The target is a bacterial NadR/Ttd14 AAA domain-containing protein.

Target sequence: MIIVNLFGAPGSGKSTGAAYIFSQLKMLGVDAELVTEFAKDKVWENNTEVLNNQTYVFGKQHFRISRCADKVDVIVTDSPLLLSAIYNHSELLGEEFNDLVAKIFKSYNSVNYFISRSKPYNPNGRLQTENESDGIADEIKTLLGRYDVKYTEVSGNTVGYDKIVEDVYRICR

Starting minibinder sequence: DEEEEEDEEEAAAAIARAEEVFNSFGTEEAQFFLRLTYYFADTLKSKKVVKEQAEILVDLYVLENQ

In silico complex, binder last:
């Protein structure tokens, strides 16, 4: 079993890419599962108590992977487990939690991709949004470097997503 | 030293409560959360943090699954 992790800043297309890659692999006959973000469920529910507790959020996200890890050939996710280290703001948890997250993340056989925004950024009123997205992209890459996670950067469009499908299909074959 | 012993006792009590509560659900997910609790207990060096996180996991899990 292999996990296909899509990293990327907001607006990069990683959620669309995850759905696209999942559907393409299924049509090729790969036994694949799509794992989406638990935290988004709680955002829609306005559940700030849960969202403020990253150990619980991580547990729910991890279970979504663990419950099918031995039952499918590929998991595709736009919410890699390692991202919990970015969302951990607890001084008490500190770096020990981040190291635990990294250890669990590395316990899976994974291939990692960074999804780059492919559309030109419209500067009309959006410069701050582009700067914020670029800042998050840099933070994610710093995290990947911190834990020595290798990744391939692809465009957030069908050209990039098709490359991922080809790579993954070759591994599964 | 007395503070460290109290932290160890409180962490052990929190873990024992987690065992009781998660086992009472009888589900695969609850067992997964119990294993996560043990993982924190074995990995995190601060017993104060272990206690706090075990209690948070139990309290939120109960809230969301009752």

All structures and binding effects described here are computed predictions, and none is a measurement.

Problem: Is this binder predicted to be improved by E to N at position 29 with K to R at position 45?

Solution: It appears not; predicted binding worsens greatly. The starting sequence remains the template, the best design so far. Binder N29 still lies against target F63 but loses the salt bridge that E29 makes with target K60. In the binder's loop, R45 trades a backbone hydrogen bond to target E96 for a salt bridge. Losing the charge pair at position 29 is a plausible cause, though the two mutations are not tested separately.

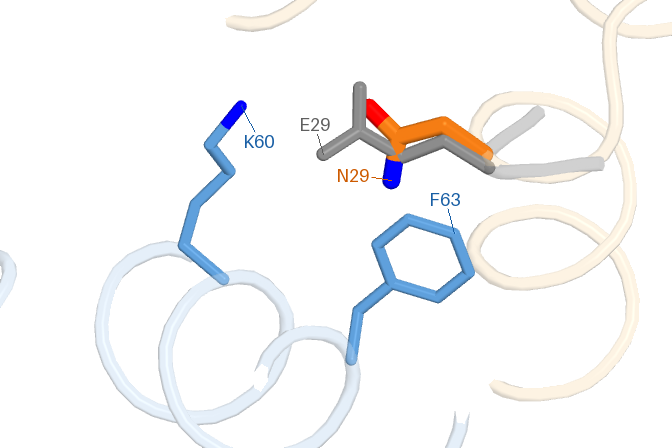
E to N at position 29 beside target K60 and F63, with the old side chain gray, the new one orange and target residues blue. Each close-up shows one of several predicted models, with close polar atoms joined by dashes; only those that persist from model to model count as bonds in the text.

Problem: True or false: E to S at position 52 strengthens predicted binding to the target.

Solution: True, predicted binding improves, and S52 enters the template. Both side chains only graze target L92 from the binder's third helix, so the contacts do not explain the gain.

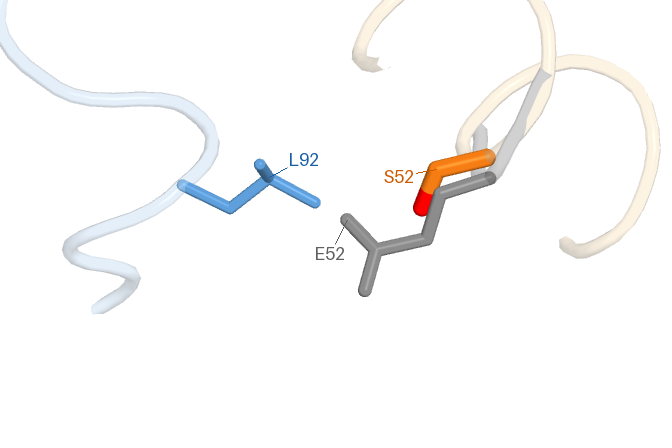
E to S at position 52, near target L92.

Problem: Is modelled binding enhanced by the design with L to V at position 44 and Q to M at position 53?

Solution: Yes, it is enhanced in the model, and both mutations are kept. Binder V44 rests against target E96, as the leucine does. Binder M53 gives up the glutamine's hydrogen bond to target T55 and its contact with L93, but stays against T55 and reaches F97. Nearby, binder S46 gains a backbone hydrogen bond to target E96. A flexible, nonpolar methionine may suit this greasy patch better than an amide, although the valine could also contribute.

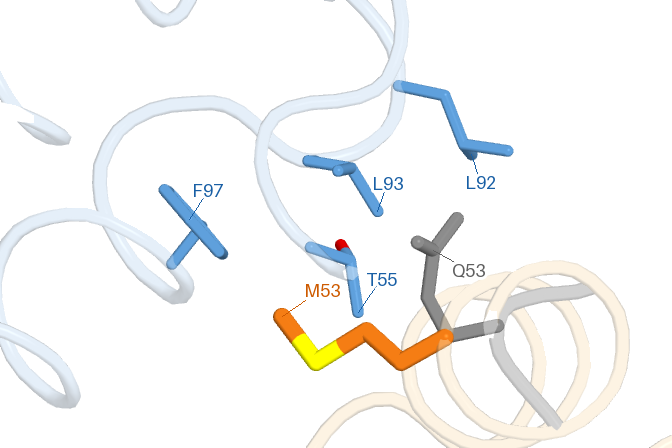
Q to M at position 53, with target T55, L92, L93 and F97.

Problem: Is E to L at position 29 with F to Y at position 32 a predicted gain-of-affinity pair?

Solution: No, it sharply reduces predicted affinity, and the template stands. Binder L29 touches target K60 and F63 but cannot form the salt bridge. Binder Y32 adds a hydrogen bond to target H62 and loses contact with S66. Removing the charge at position 29 again accompanies a large drop, but the added hydroxyl at position 32 may be costly too.

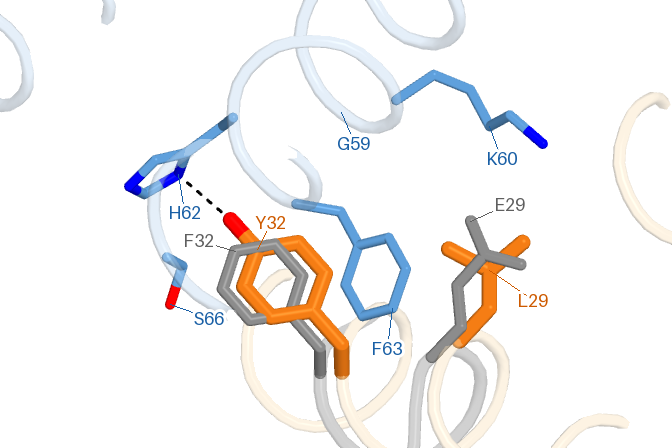
F to Y at position 32 and E to L at position 29, with target G59, K60, H62, F63 and S66.

Problem: Is this binder predicted to be improved by F to Y at both positions 32 and 33?

Solution: It appears not; computed binding is far weaker, and neither mutation is kept. On the second helix, binder Y32 again hydrogen bonds to target H62 and leaves S66. Binder Y33 hydrogen bonds to the target backbone at Y56 and K60, while binder I56 loses contact with target T55. Burying a hydroxyl means stripping away its water, and the new bonds may not repay that cost.

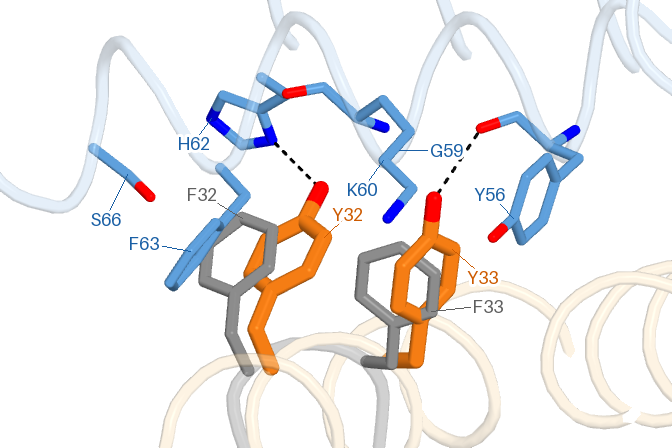
F to Y at positions 32 and 33, with target Y56, G59, K60, H62, F63 and S66.

Problem: True or false: combining K to P at position 45, I to N at position 56 and L to M at position 60 strengthens predicted binding.

Solution: True, predicted binding improves, and all three join the template. Binder P45 leans on target E96 in place of the lysine's backbone hydrogen bond. Binder N56 keeps contact with target N53 and T55 and adds a backbone hydrogen bond to N53. Binder M60 exchanges target E49 for the nonpolar V50 while holding N53 and Y56. A stiffer loop, a better polar match and a better hydrophobic fit are all plausible, and this design cannot distinguish among them.

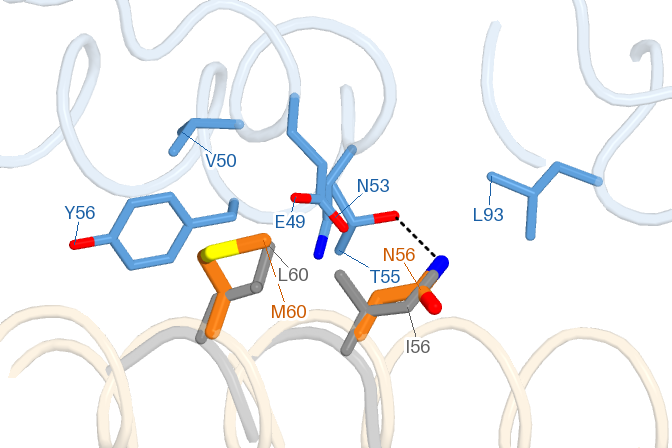
L to M at position 60 and I to N at position 56, with target E49, V50, N53, T55, Y56 and L93.

Problem: Is modelled binding enhanced by the design with K to F at position 48, M to I at position 60 and E to V at position 64?

Solution: No, modelled binding is diminished, so the template is unchanged. Binder F48 settles against target L92, which the lysine only brushes, and binder I60 and V64 both reach target V43. However, position 60 loses target N53, and position 64 loses both target Y56 and its salt bridge to K42. The new nonpolar contacts seem not to make up for what is lost.

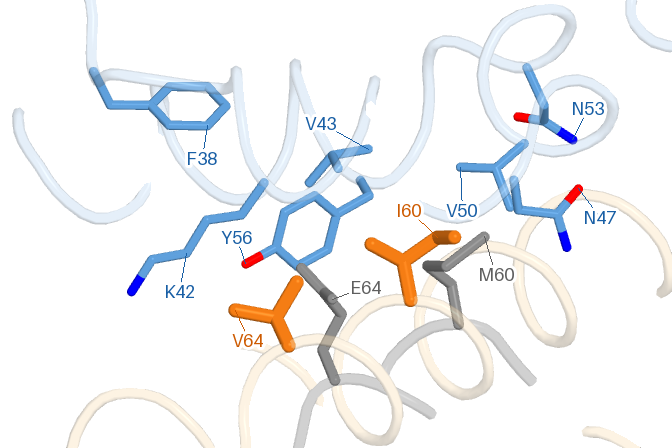
M to I at position 60 and E to V at position 64, with target F38, K42, V43, N47, V50, N53 and Y56.

Problem: Do S to A at position 46, L to F at position 57 and Y to L at position 61 give a predicted gain of affinity?

Solution: No, they greatly reduce predicted affinity and are dropped. Each keeps its target partners: E96 for binder A46, T55 and Y56 for binder F57, and Y56 for binder L61. The losses lie elsewhere, as binder F40 leaves target T55, binder P45 leaves target E96, and binder N56 loses its hydrogen bond to target N53. The bulkier ring at position 57 may shift the surrounding interface, but its effect is not isolated.

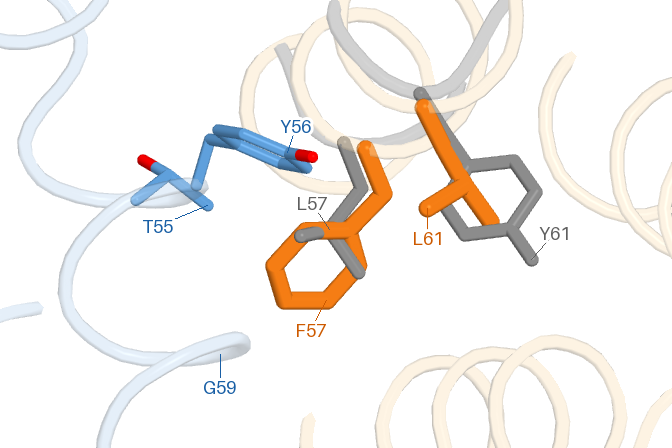
L to F at position 57 and Y to L at position 61, with target T55, Y56 and G59.

Problem: Is this binder predicted to be improved by F to L at position 32?

Solution: It appears not; predicted binding worsens, and F32 stays. The leucine keeps target H62 and F63 and gains G59, but no longer reaches S66. Farther away, binder Y39 loses target I104, and binder T43 and V44 lose target L100, although other contacts form. This single mutation suggests that a broad, flat ring fits beside the target's histidine and phenylalanine better than a smaller branched chain does.

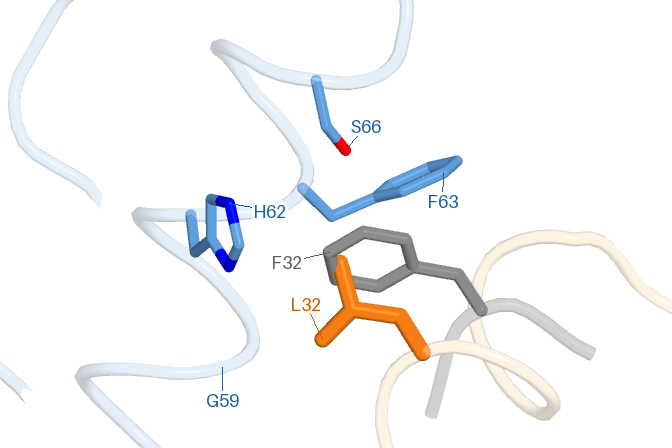
F to L at position 32, with target G59, H62, F63 and S66.

Problem: True or false: E to D at position 28 strengthens predicted binding to the target.

Solution: False; predicted binding is essentially unchanged, and the template keeps E28. The glutamate lies against target F63, whereas the shorter aspartate scarcely reaches it. With the charge preserved, that contact appears to matter little.

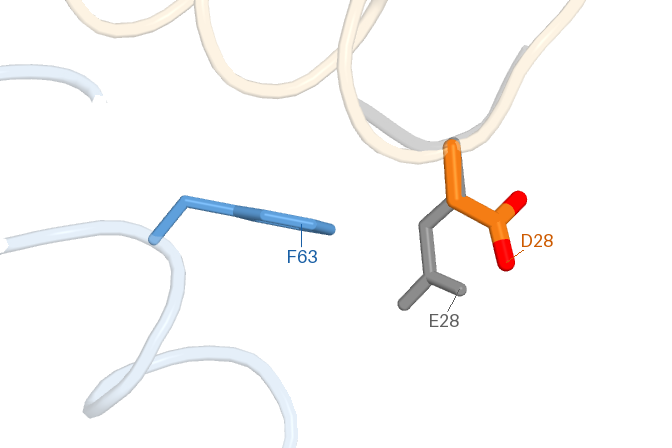
E to D at position 28, near target F63.

Problem: Is modelled binding enhanced by the design with F to Y at position 33 alone?

Solution: No, it is essentially unaltered in the model, and F33 is retained. The tyrosine keeps target G59 and K60 and exchanges Y56 for F63, so either ring seems acceptable here. This points toward Y32, or the pairing of the tyrosines, as the trouble in the earlier double mutation, though the template has since changed.

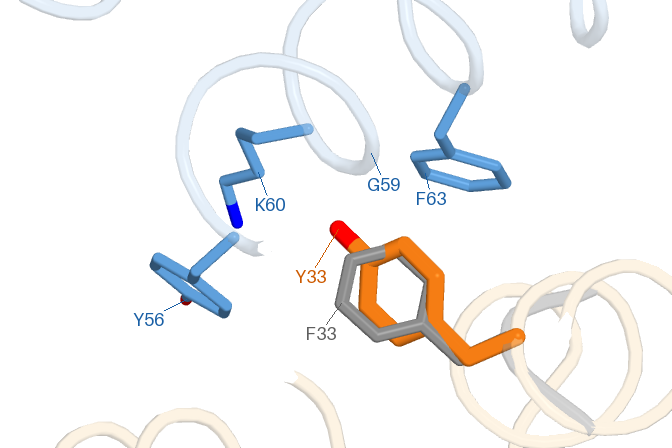
F to Y at position 33, with target Y56, G59, K60 and F63.

Problem: Is V to I at position 44 a predicted gain-of-affinity mutation?

Solution: No, predicted affinity is about the same, and V44 stays. Both residues sit against target E96 and L100 from the binder's loop. The extra carbon appears to be accommodated without finding a new partner.

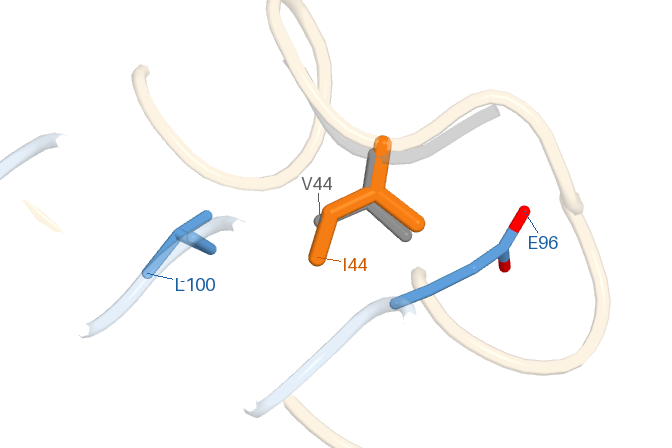
V to I at position 44, with target E96 and L100.

Problem: Is this binder predicted to be improved by L to I at position 36 with L to E at position 57?

Solution: It appears not; predicted binding worsens severely, and the template stands. This design cannot be placed reliably on the target, so its contacts are unknown. In the template, binder L36 only skims target G59, H62 and I104, while binder L57 presses against target T55 and Y56. A charge in that packed position is probably costly, and a beta-branched isoleucine at position 36 could also disturb the second helix.

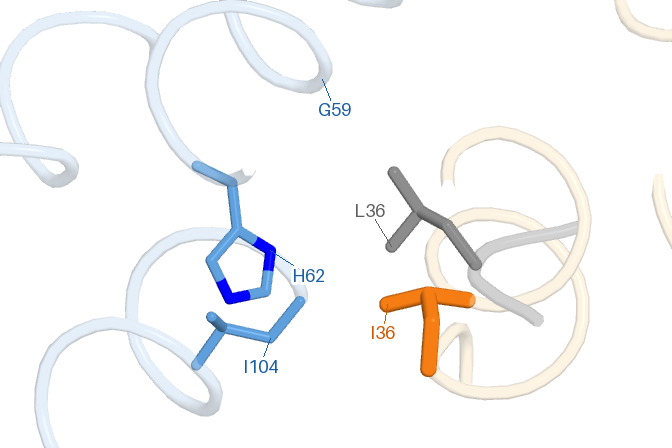
L to I at position 36, with the design laid onto the template's pose beside target G59, H62 and I104.

Problem: True or false: V to I at position 49 with M to K at position 60 strengthens predicted binding.

Solution: False; predicted binding gets weaker, and neither is carried forward. Binder I49 adds target L92 to the valine's contacts with L93 and E96. The lysine at binder position 60 keeps only target Y56, losing V50 and N53, and binder N56 trades its hydrogen bond to target N53 for one to the backbone of target Y56. A charged side chain probably covers this patch less well than methionine, though the isoleucine may share the blame.

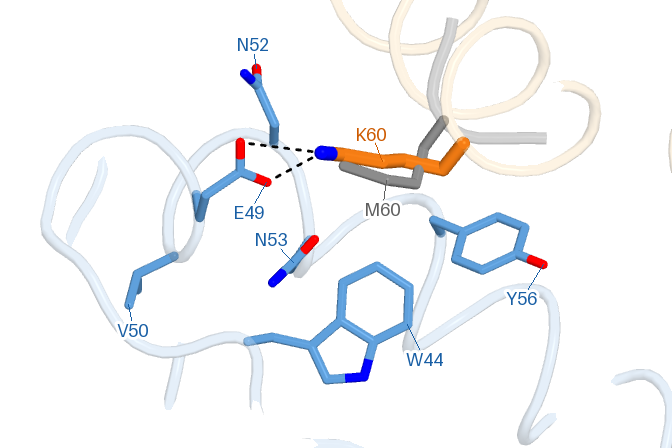
M to K at position 60, with target W44, E49, V50, N52, N53 and Y56.

Problem: Is modelled binding enhanced by the design with N to Q at position 56?

Solution: No, modelled binding is essentially unaltered, and the template keeps N56. The glutamine preserves the backbone hydrogen bond to target N53, adds a hydrogen bond to T55, and shifts some packing from N53 to L93. The added bond may simply replace one to water, for little net benefit.

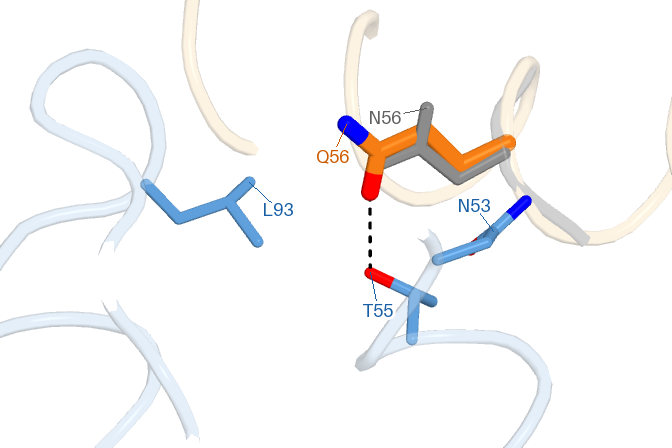
N to Q at position 56, with target N53, T55 and L93.

Problem: Is M to Q at position 60 with Y to M at position 61 a predicted gain-of-affinity pair?

Solution: No, predicted affinity hardly changes, and the template stays as it is. Binder Q60 holds target V50 and Y56 but loses N53, while binder M61 makes only glancing contact with target Y56, on which the tyrosine rests. Unless the two effects cancel, a long neutral side chain seems sufficient at position 60, and the ring at position 61 seems dispensable.

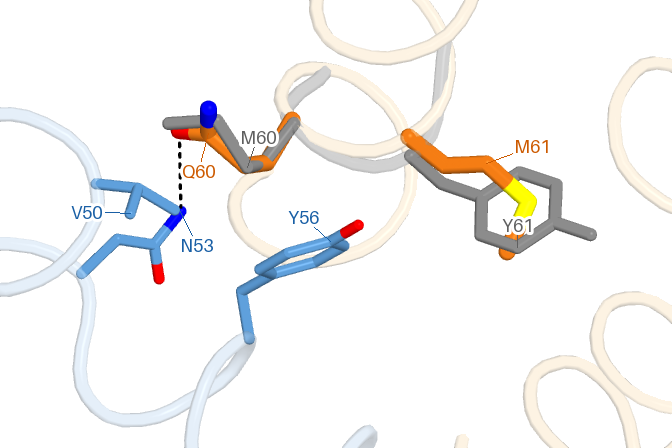
M to Q at position 60 and Y to M at position 61, with target V50, N53 and Y56.

The best design overall carries V44, P45, S52, M53, N56 and M60. It is predicted to bind far better than the starting binder, and its interface is modelled with confidence.

Final sequence: DEEEEEDEEEAAAAIARAEEVFNSFGTEEAQFFLRLTYYFADTVPSKKVVKSMAENLVDMYVLENQ

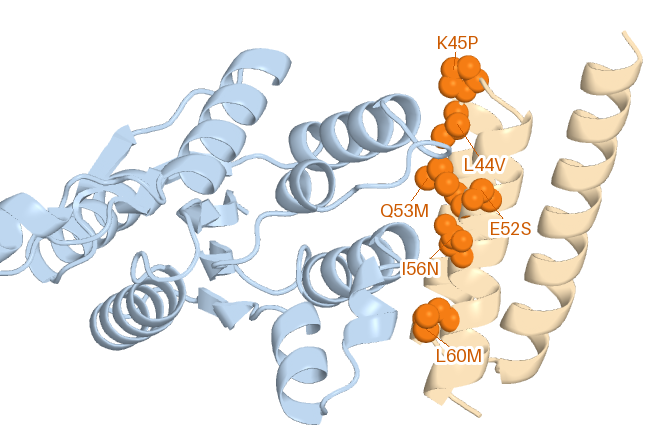
The whole final complex, with the target pale blue, the binder pale orange and the side chains that differ from the start as orange spheres.

Against this target, the predictions favor a largely nonpolar face on two helices, supported by salt bridges from binder E29 to target K60 and from binder E64 to target K42. On the second helix, they favor phenylalanine at position 32 against target H62, F63 and S66, and accept either phenylalanine or tyrosine at position 33. Binder Y39 and F40, which are never varied, cover target T55, L100 and I104.

In the loop, the favored design has valine at position 44, where isoleucine also serves, and proline at position 45, both against target E96. On the third helix, it has serine at position 52, methionine at 53 against target T55 and F97, an amide at 56 beside target N53, leucine at 57 against target T55 and Y56, and a long neutral side chain at 60 over target V50 and Y56. Several of these preferences rest on mutations made together.

The predictions disfavor leucine at position 32. With less certainty about the individual cause, they also disfavor designs that remove either salt bridge, put tyrosine at position 32, place a ring or a charge at position 57, or put lysine or isoleucine at position 60. An extra hydrogen bond or nonpolar contact does not by itself ensure better predicted binding.